# Tuning a minibinder against a YhcG N-terminal domain

A phenylalanine on a target helix, flanked by leucine, proline and methionine and ringed by charged side chains, was the landmark of this site. The target was the YhcG N-terminal domain-containing protein of Clostridium saccharoperbutylacetonicum, and the binder was a 94-residue miniprotein.

Target sequence: MSNLMNNENIKLLYKEIVNVIDNSKKNVVMAVNSEMVILYWNIGKIIKTEILQSEKAEYGKSVISDLSKELTNEYGKGYSQANLFNMVRLYDTIQESEILQTLSVKLTWSHLLKLITIDDDLKRDFYTPMCINEHWSVRTLTDRINSILKEAPIHIHS

Starting binder: DEEDEEALADLIYLILKRQLKRLKENQGNPKINEYYLRFLIEMLEYFLEKMKKSNSDYVKKLYKFVKRIYDIFKKYIDKGEDYEDIFEEIEEFE

Folding the sequences together gives this model.
């Protein structure tokens, strides 16, 4: 077994290469998520400031419906009428681009969709950095939000 | 790991600024009441505890600012001292 050291060296080399590949794939996924969040926020901003500030709410709903159809036809999934309204709601909730940029690096679109369901501004502003700090999955975040919506306010001081 | 601590501290600072701007713009609003301020204090206690443990000079700087805001609100709740000077503190921090 003169090759035992060579076999161990190959295993170590393989692990190093796998780590590089996995880290690169993770970075790509994170970058894509961050760009998607920023894109959706910008779409929500455009819709809010260019369309929904016009005087007539019925006109805005009709335009959003037509916009959804054309965007879905051109770009596929992700531009449903419901998702376009969620993009507007994200912008309404977080108008500060610095906050959004920080969130886009740490949270997925699915996380943000859950966070914007919290109506209380202060509670949402508390849960957002807590979710990041505690590394909550979307499922854990959802469970915490459901508890908040049914129960007493959060008490973190003990 | 230090970068994660600094990013979280930035977020807490930006969120605190957002809440203080809201407080300034809504003085006299019934939704801005003692319950709101008590919840804000509890939120700040949680994040101050996390920031306190950092070795980052940047996080320590933000900790001092957040701690000062917390102390002003705490004095208001505990002793009835005015917190309106807090809005000058925000402007002067930068």

All structures and changes in binding here were computed, and none was confirmed by measurement.

The binder met the target through its first two helices. Each trial applied several substitutions to the parent, meaning the best design so far, which initially was the starting binder. Residues are the binder's unless marked as the target's.

## 1. I12A + Y35F + F47Y

I12A + Y35F + F47Y probably made a much worse binder. Phe47 on helix 2 had rested against target Phe126, Pro129 and Met130, whereas tyrosine kept only the proline, perhaps because its hydroxyl suited that greasy patch poorly. Ala12 gave up a marginal contact with the same proline, and Leu8 lost it too. Phe35 gained packing against target Ile154, apparently too little to compensate.

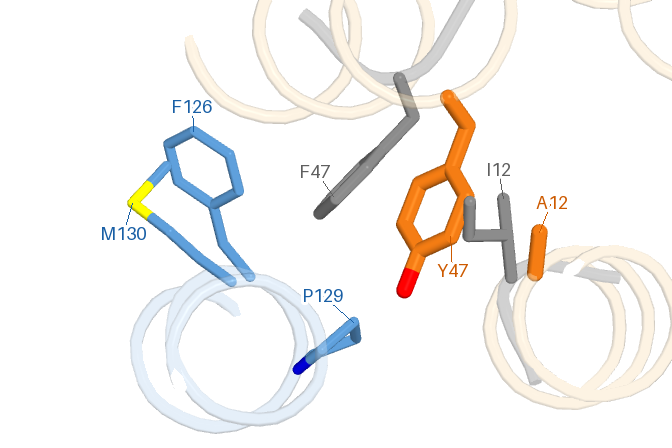
F47Y and I12A near target Phe126, Pro129 and Met130, with old side chains gray, new ones orange and target residues blue. Here and below, any dashes link polar atoms that lie close in one sampled model; only those that persist from model to model count as bonds in the text.

## 2. R18A + Q19M + E42M

Making R18A + Q19M + E42M sent predicted binding sharply down, and the complex could not be modelled reliably. On helix 1, Arg18 had formed salt bridges with target Glu96 and Asp125 and a hydrogen bond to the backbone of target Thr93. Gln19 had also hydrogen-bonded to that aspartate. Neither alanine nor methionine could supply those bonds, a likelier cause than replacing Glu42, which had no lasting contact.

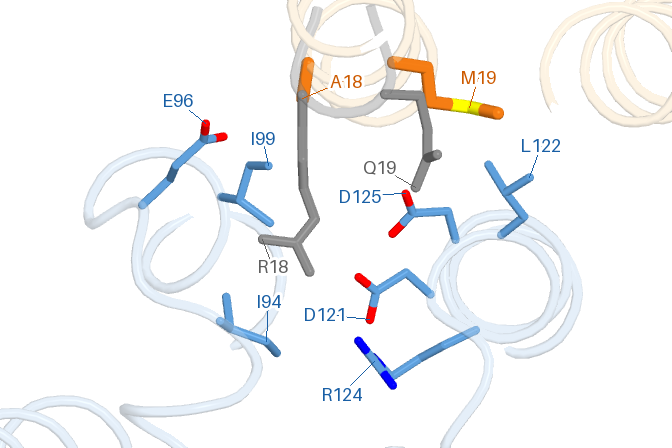
R18A and Q19M with target Glu96, Leu122 and Asp125.

## 3. I15L + R18Q + F39I

I15L + R18Q + F39I probably impaired binding. Gln18 still hydrogen-bonded to target Asp125, but it lacked arginine's charge and lost the other partners. Ile39 on helix 2 kept target Leu122 and Ile154 while letting go of target Lys123 and Phe126. Leu15 added target Ile99 to its contacts, so the damage seemed to lie with the other two substitutions.

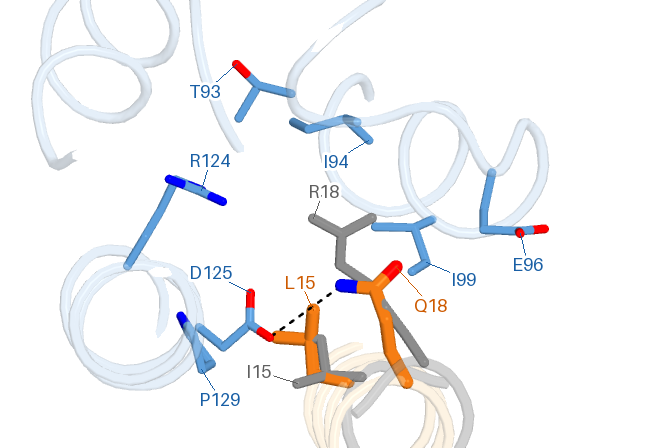
R18Q and I15L with target Thr93, Glu96, Ile99, Asp125 and Pro129.

## 4. R22Q + Y36F + E42L

With R22Q + Y36F + E42L, predicted binding weakened. Gln22 lost the salt bridge that arginine had made with target Asp121, and nearby Arg18 lost its backbone hydrogen bond. Phe36 leaned on target Leu122 just as tyrosine had, and Leu42 found no stable partner. A loosened polar network on helix 1 was the plausible explanation.

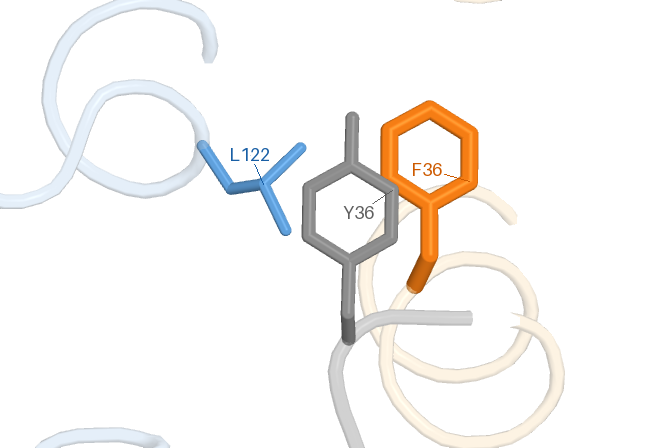
Y36F beside target Leu122.

## 5. L8D + R22H + F39E + Y46Q

Given L8D + R22H + F39E + Y46Q, the binder was expected to bind far worse, and no trustworthy complex emerged. Acids replaced Leu8, which had covered target Pro129, and Phe39, which had covered target Leu122 and Phe126. Extra negative charge likely suited this acid-rich site badly, although losing the Tyr46 ring and the Arg22 salt bridge could also have mattered.

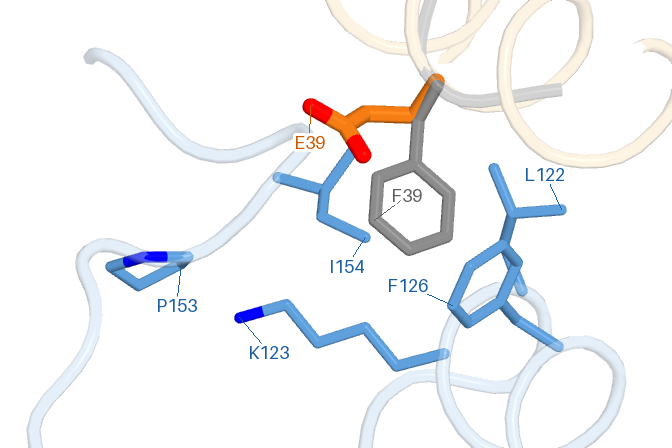
F39E with target Leu122, Lys123, Phe126 and Ile154.

## 6. L8Y + I12W + Q19M + E42F

L8Y + I12W + Q19M + E42F was probably a much poorer binder. The new rings all found surface: Tyr8 kept leucine's partners, Trp12 lay against target Pro129, and Phe42 reached target Phe126. However, Met19 could not hydrogen-bond to target Asp125, Tyr46 lost its bond to target Asn133, and Leu40 came off target Leu122. Added bulk seemed a poor trade for those interactions.

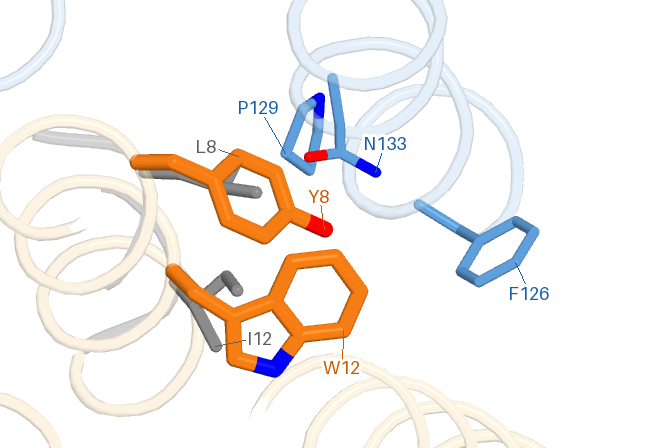
L8Y and I12W with target Phe126, Pro129 and Asn133.

## 7. L8Y + I15R + Y36L + L40F

Introducing L8Y + I15R + Y36L + L40F lowered predicted binding greatly and left the docking uncertain. Ile15 had sat against target Asp125 and Pro129, where a long, charged arginine may have been hard to bury despite the neighboring acid. Tyr36 and Leu40, both partners of target Leu122, changed size at the same time, so the cause could not be isolated.

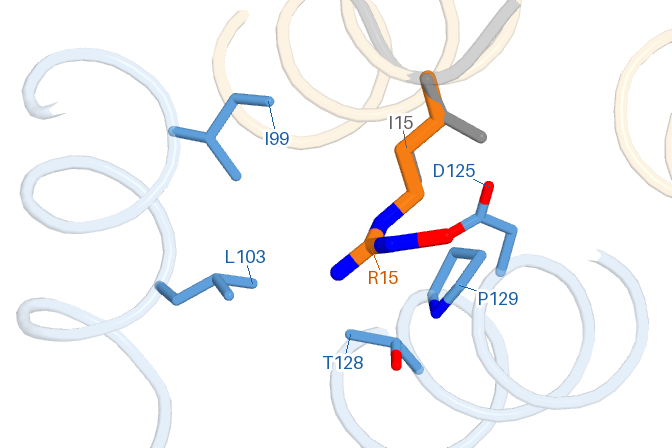
I15R among target Ile99, Leu103, Asp125 and Pro129.

## 8. R18F + E42K + F47L

R18F + E42K + F47L probably did severe harm to binding, and the model offered no dependable arrangement. Phenylalanine could not reproduce the salt bridges or backbone hydrogen bond of Arg18. Leu47 also removed the ring that had covered target Phe126, Pro129 and Met130, so both helices presumably suffered.

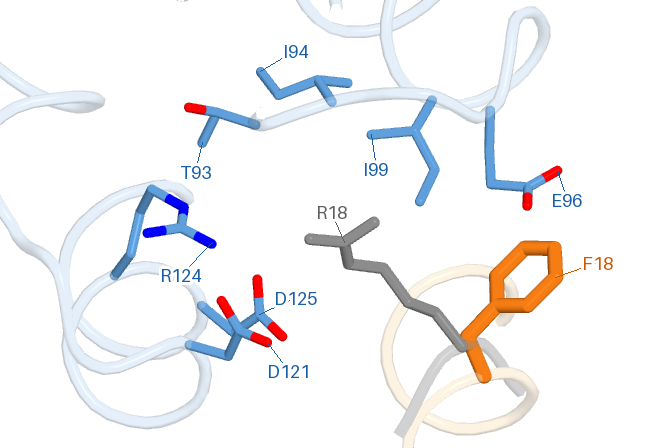
R18F with target Thr93, Glu96, Arg124 and Asp125.

## 9. R22K + Y35I + Y46S

With R22K + Y35I + Y46S, predicted binding fell steeply. Lys22 preserved the salt bridge to target Asp121, and position 35 stayed marginal. The conspicuous loss was Tyr46, whose ring had covered target Phe126 and Met130 while its hydroxyl bonded to target Asn133 and Glu134. Serine appeared too short for either job, and Phe47 slipped off target Phe126 as well. New contacts elsewhere, including a Lys50 hydrogen bond, did not rescue the design.

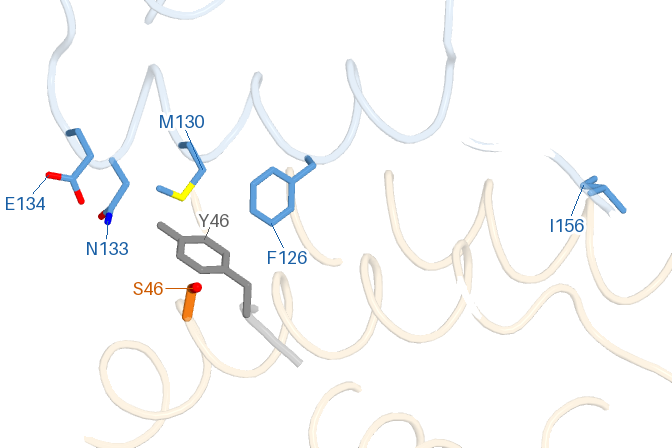
Y46S with target Phe126, Met130, Asn133 and Glu134.

## 10. R18H + Q19N + F39L

Once given R18H + Q19N + F39L, the binder would likely bind much less well. His18 hydrogen-bonded to target Glu96 but made no salt bridges. Asn19 kept the bond to target Asp125 while losing target Leu122, and Leu39 no longer reached target Lys123 or Phe126. Each replacement seemed to do only part of its predecessor's work.

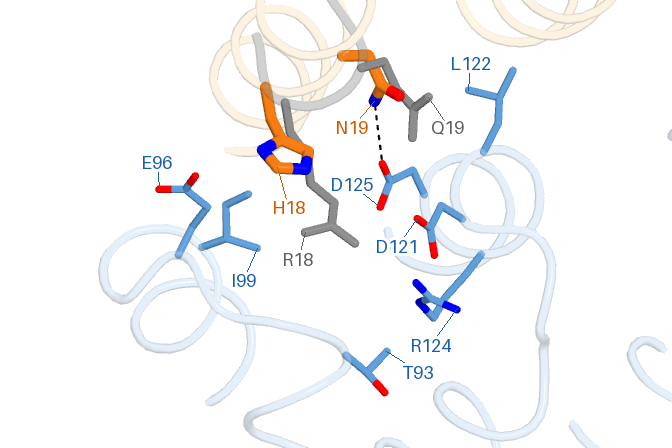
R18H and Q19N with target Glu96, Leu122 and Asp125.

## 11. L8K + I15L + E42A

L8K + I15L + E42A probably made a better binder, and it became the parent. Leu15 again reached target Ile99 while keeping target Asp125 and Pro129, this time with Arg18 in place. Lys8 traded target Pro129 and Asn133 for target Ile132. Ala42 had no persistent contact, but both it and Lys8 made the binder less negative, which may have suited the acidic site. Tyr46 lost its bond to target Asn133 and Phe47 left target Met130, so the contacts explained the gain only partly.

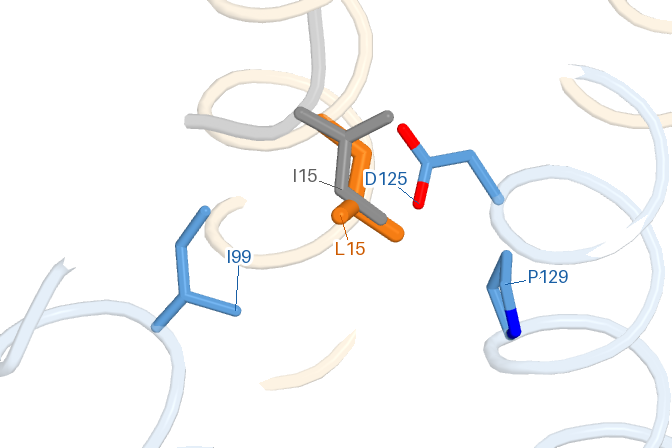
I15L with target Ile99, Asp125 and Pro129.

## 12. K8M + D10K + L14Y + F39R

Adding K8M + D10K + L14Y + F39R raised predicted binding again, and all were carried forward in the new parent. The binder shifted, with Met8 now spanning target Lys106, Pro129 and Ile132. Lys10 formed a salt bridge with target Glu98, where aspartate had offered only like charge. Tyr14 kept leucine's contact with target Ile99 and added a hydrogen bond to the backbone of target Gln95.

Arg39 gave up much of phenylalanine's packing but stayed on target Leu122 and paired with target Asp120. Together these gains apparently outweighed the loss of the salt bridge from Arg18 to target Glu96 and of the contact between Leu15 and target Ile99.

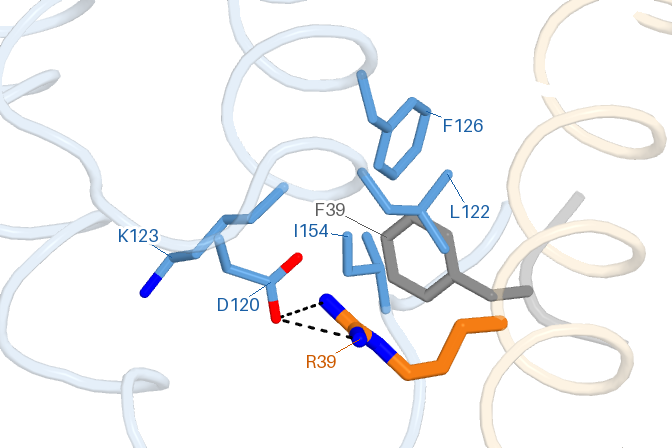
F39R with target Asp120, Leu122, Lys123, Phe126 and Ile154.

## 13. M8F + K10L + L40I

M8F + K10L + L40I probably weakened binding greatly. Leu10 abandoned the salt bridge with target Glu98, and the stiffer Phe8 kept target Pro129 but exchanged target Lys106 and Ile132 for target Asn133. The binder moved, and Tyr14 lost its backbone hydrogen bond. Closer packing of Ile40 against target Leu122 seemed small compensation.

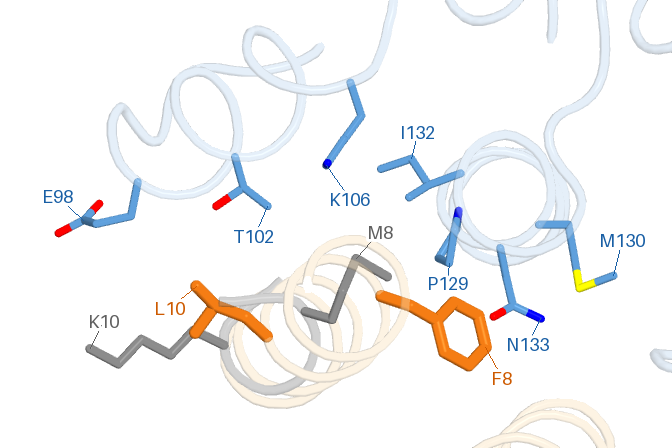
M8F and K10L with target Glu98, Lys106, Pro129, Ile132 and Asn133.

## 14. R18S + Q19M + R22H + Y46F

With R18S + Q19M + R22H + Y46F, predicted binding dropped heavily, and the binder could not be placed with confidence. The substitutions removed both Arg18 and Gln19 as partners of target Asp125, along with the Tyr46 hydroxyl that had bonded to target Glu134. Arg22 had only grazed the target in this parent, so its replacement likely mattered less.

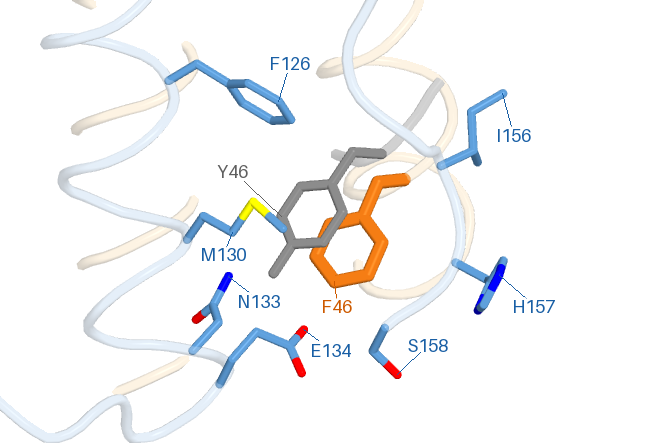
Y46F, overlaid on the parent's pose, with target Phe126, Met130, Asn133 and Glu134.

## 15. L40Y + A42I + E45D + F47R

Given L40Y + A42I + E45D + F47R, the binder was predicted to bind worse. Tyr40 spread over target Leu122, Asp125 and Phe126, while Ile42 and Asp45 lost faint contacts with the target's C-terminal loop. Arg47 hydrogen-bonded to target Asn133 but no longer covered target Phe126 and Pro129. That lost hydrophobic cover, plus the broken Arg39 salt bridge, could account for the decline.

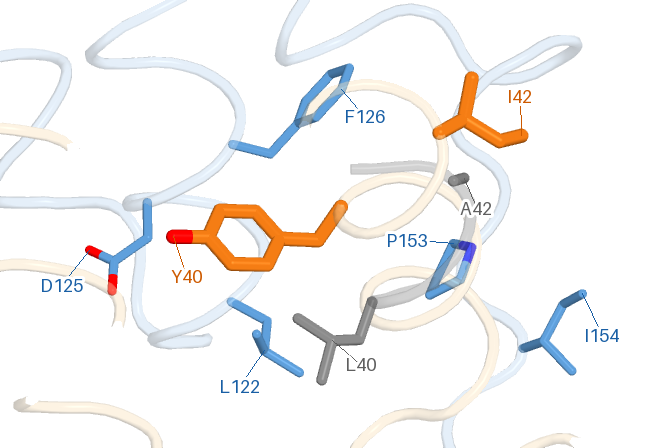
L40Y and A42I with target Leu122, Asp125, Phe126 and Ile154.

## 16. A7I + L11V + Q19F

A7I + L11V + Q19F was probably a far weaker binder. Ile7 gained packing against target Thr102, Val105 and Lys106, and Val11 added target Ile132. Phe19, however, kept only target Leu122, losing the hydrogen bonds to target Asp125 and the backbone of target Asp121. The binder shifted, Met8 left target Pro129 and Ile132, and Tyr14 lost its hydrogen bond. Extra grease again seemed unable to replace polar anchors.

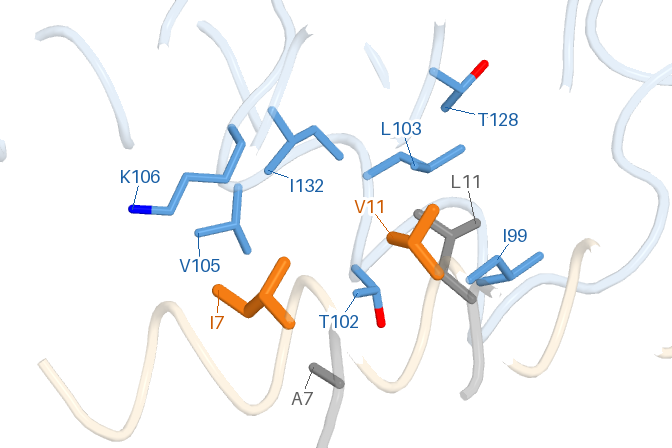
L11V and A7I with target Thr102, Leu103, Val105, Lys106 and Ile132.

## The best design and what the target wants

The best design came from trial 12 and differed from the start by L8M + D10K + L14Y + I15L + F39R + E42A. It was predicted to bind far better, with a confidently modelled interface.

Final binder: DEEDEEAMAKLIYYLLKRQLKRLKENQGNPKINEYYLRRLIAMLEYFLEKMKKSNSDYVKKLYKFVKRIYDIFKKYIDKGEDYEDIFEEIEEFE

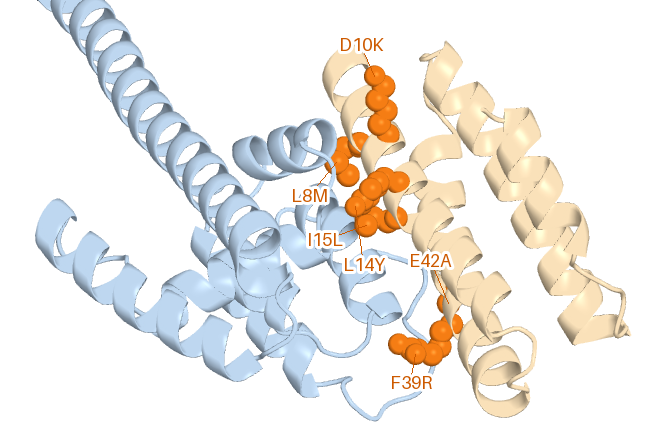
The final complex, with the target pale blue, the binder pale orange and side chains that differ from the start shown as orange spheres.

The predictions favored a hydrophobic center edged with well-placed polar groups, although no substitution was tested alone. On helix 1, that meant aliphatic side chains at 8, 11 and 15 around target Pro129. On helix 2, it meant Tyr36 and Met43 against target Leu122, and the rings of Tyr46 and Phe47 against target Phe126.

Arg18 and Gln19 appeared to anchor the binder at target Asp125, and every design that replaced either was predicted to be worse. Around the rim, the models favored tyrosines at 14 and 46 for hydrogen bonding, and positive charges at 10, 39 and 50 facing target Glu98, Asp120 and Glu134. Asp4 supplied the opposite pairing, with target Lys106.

The predictions argued against adding acids at 8 and 39, putting a ring at 8 or a charge at 15, replacing the aromatics at 46 and 47, and trading hydrogen bonds for hydrophobic bulk.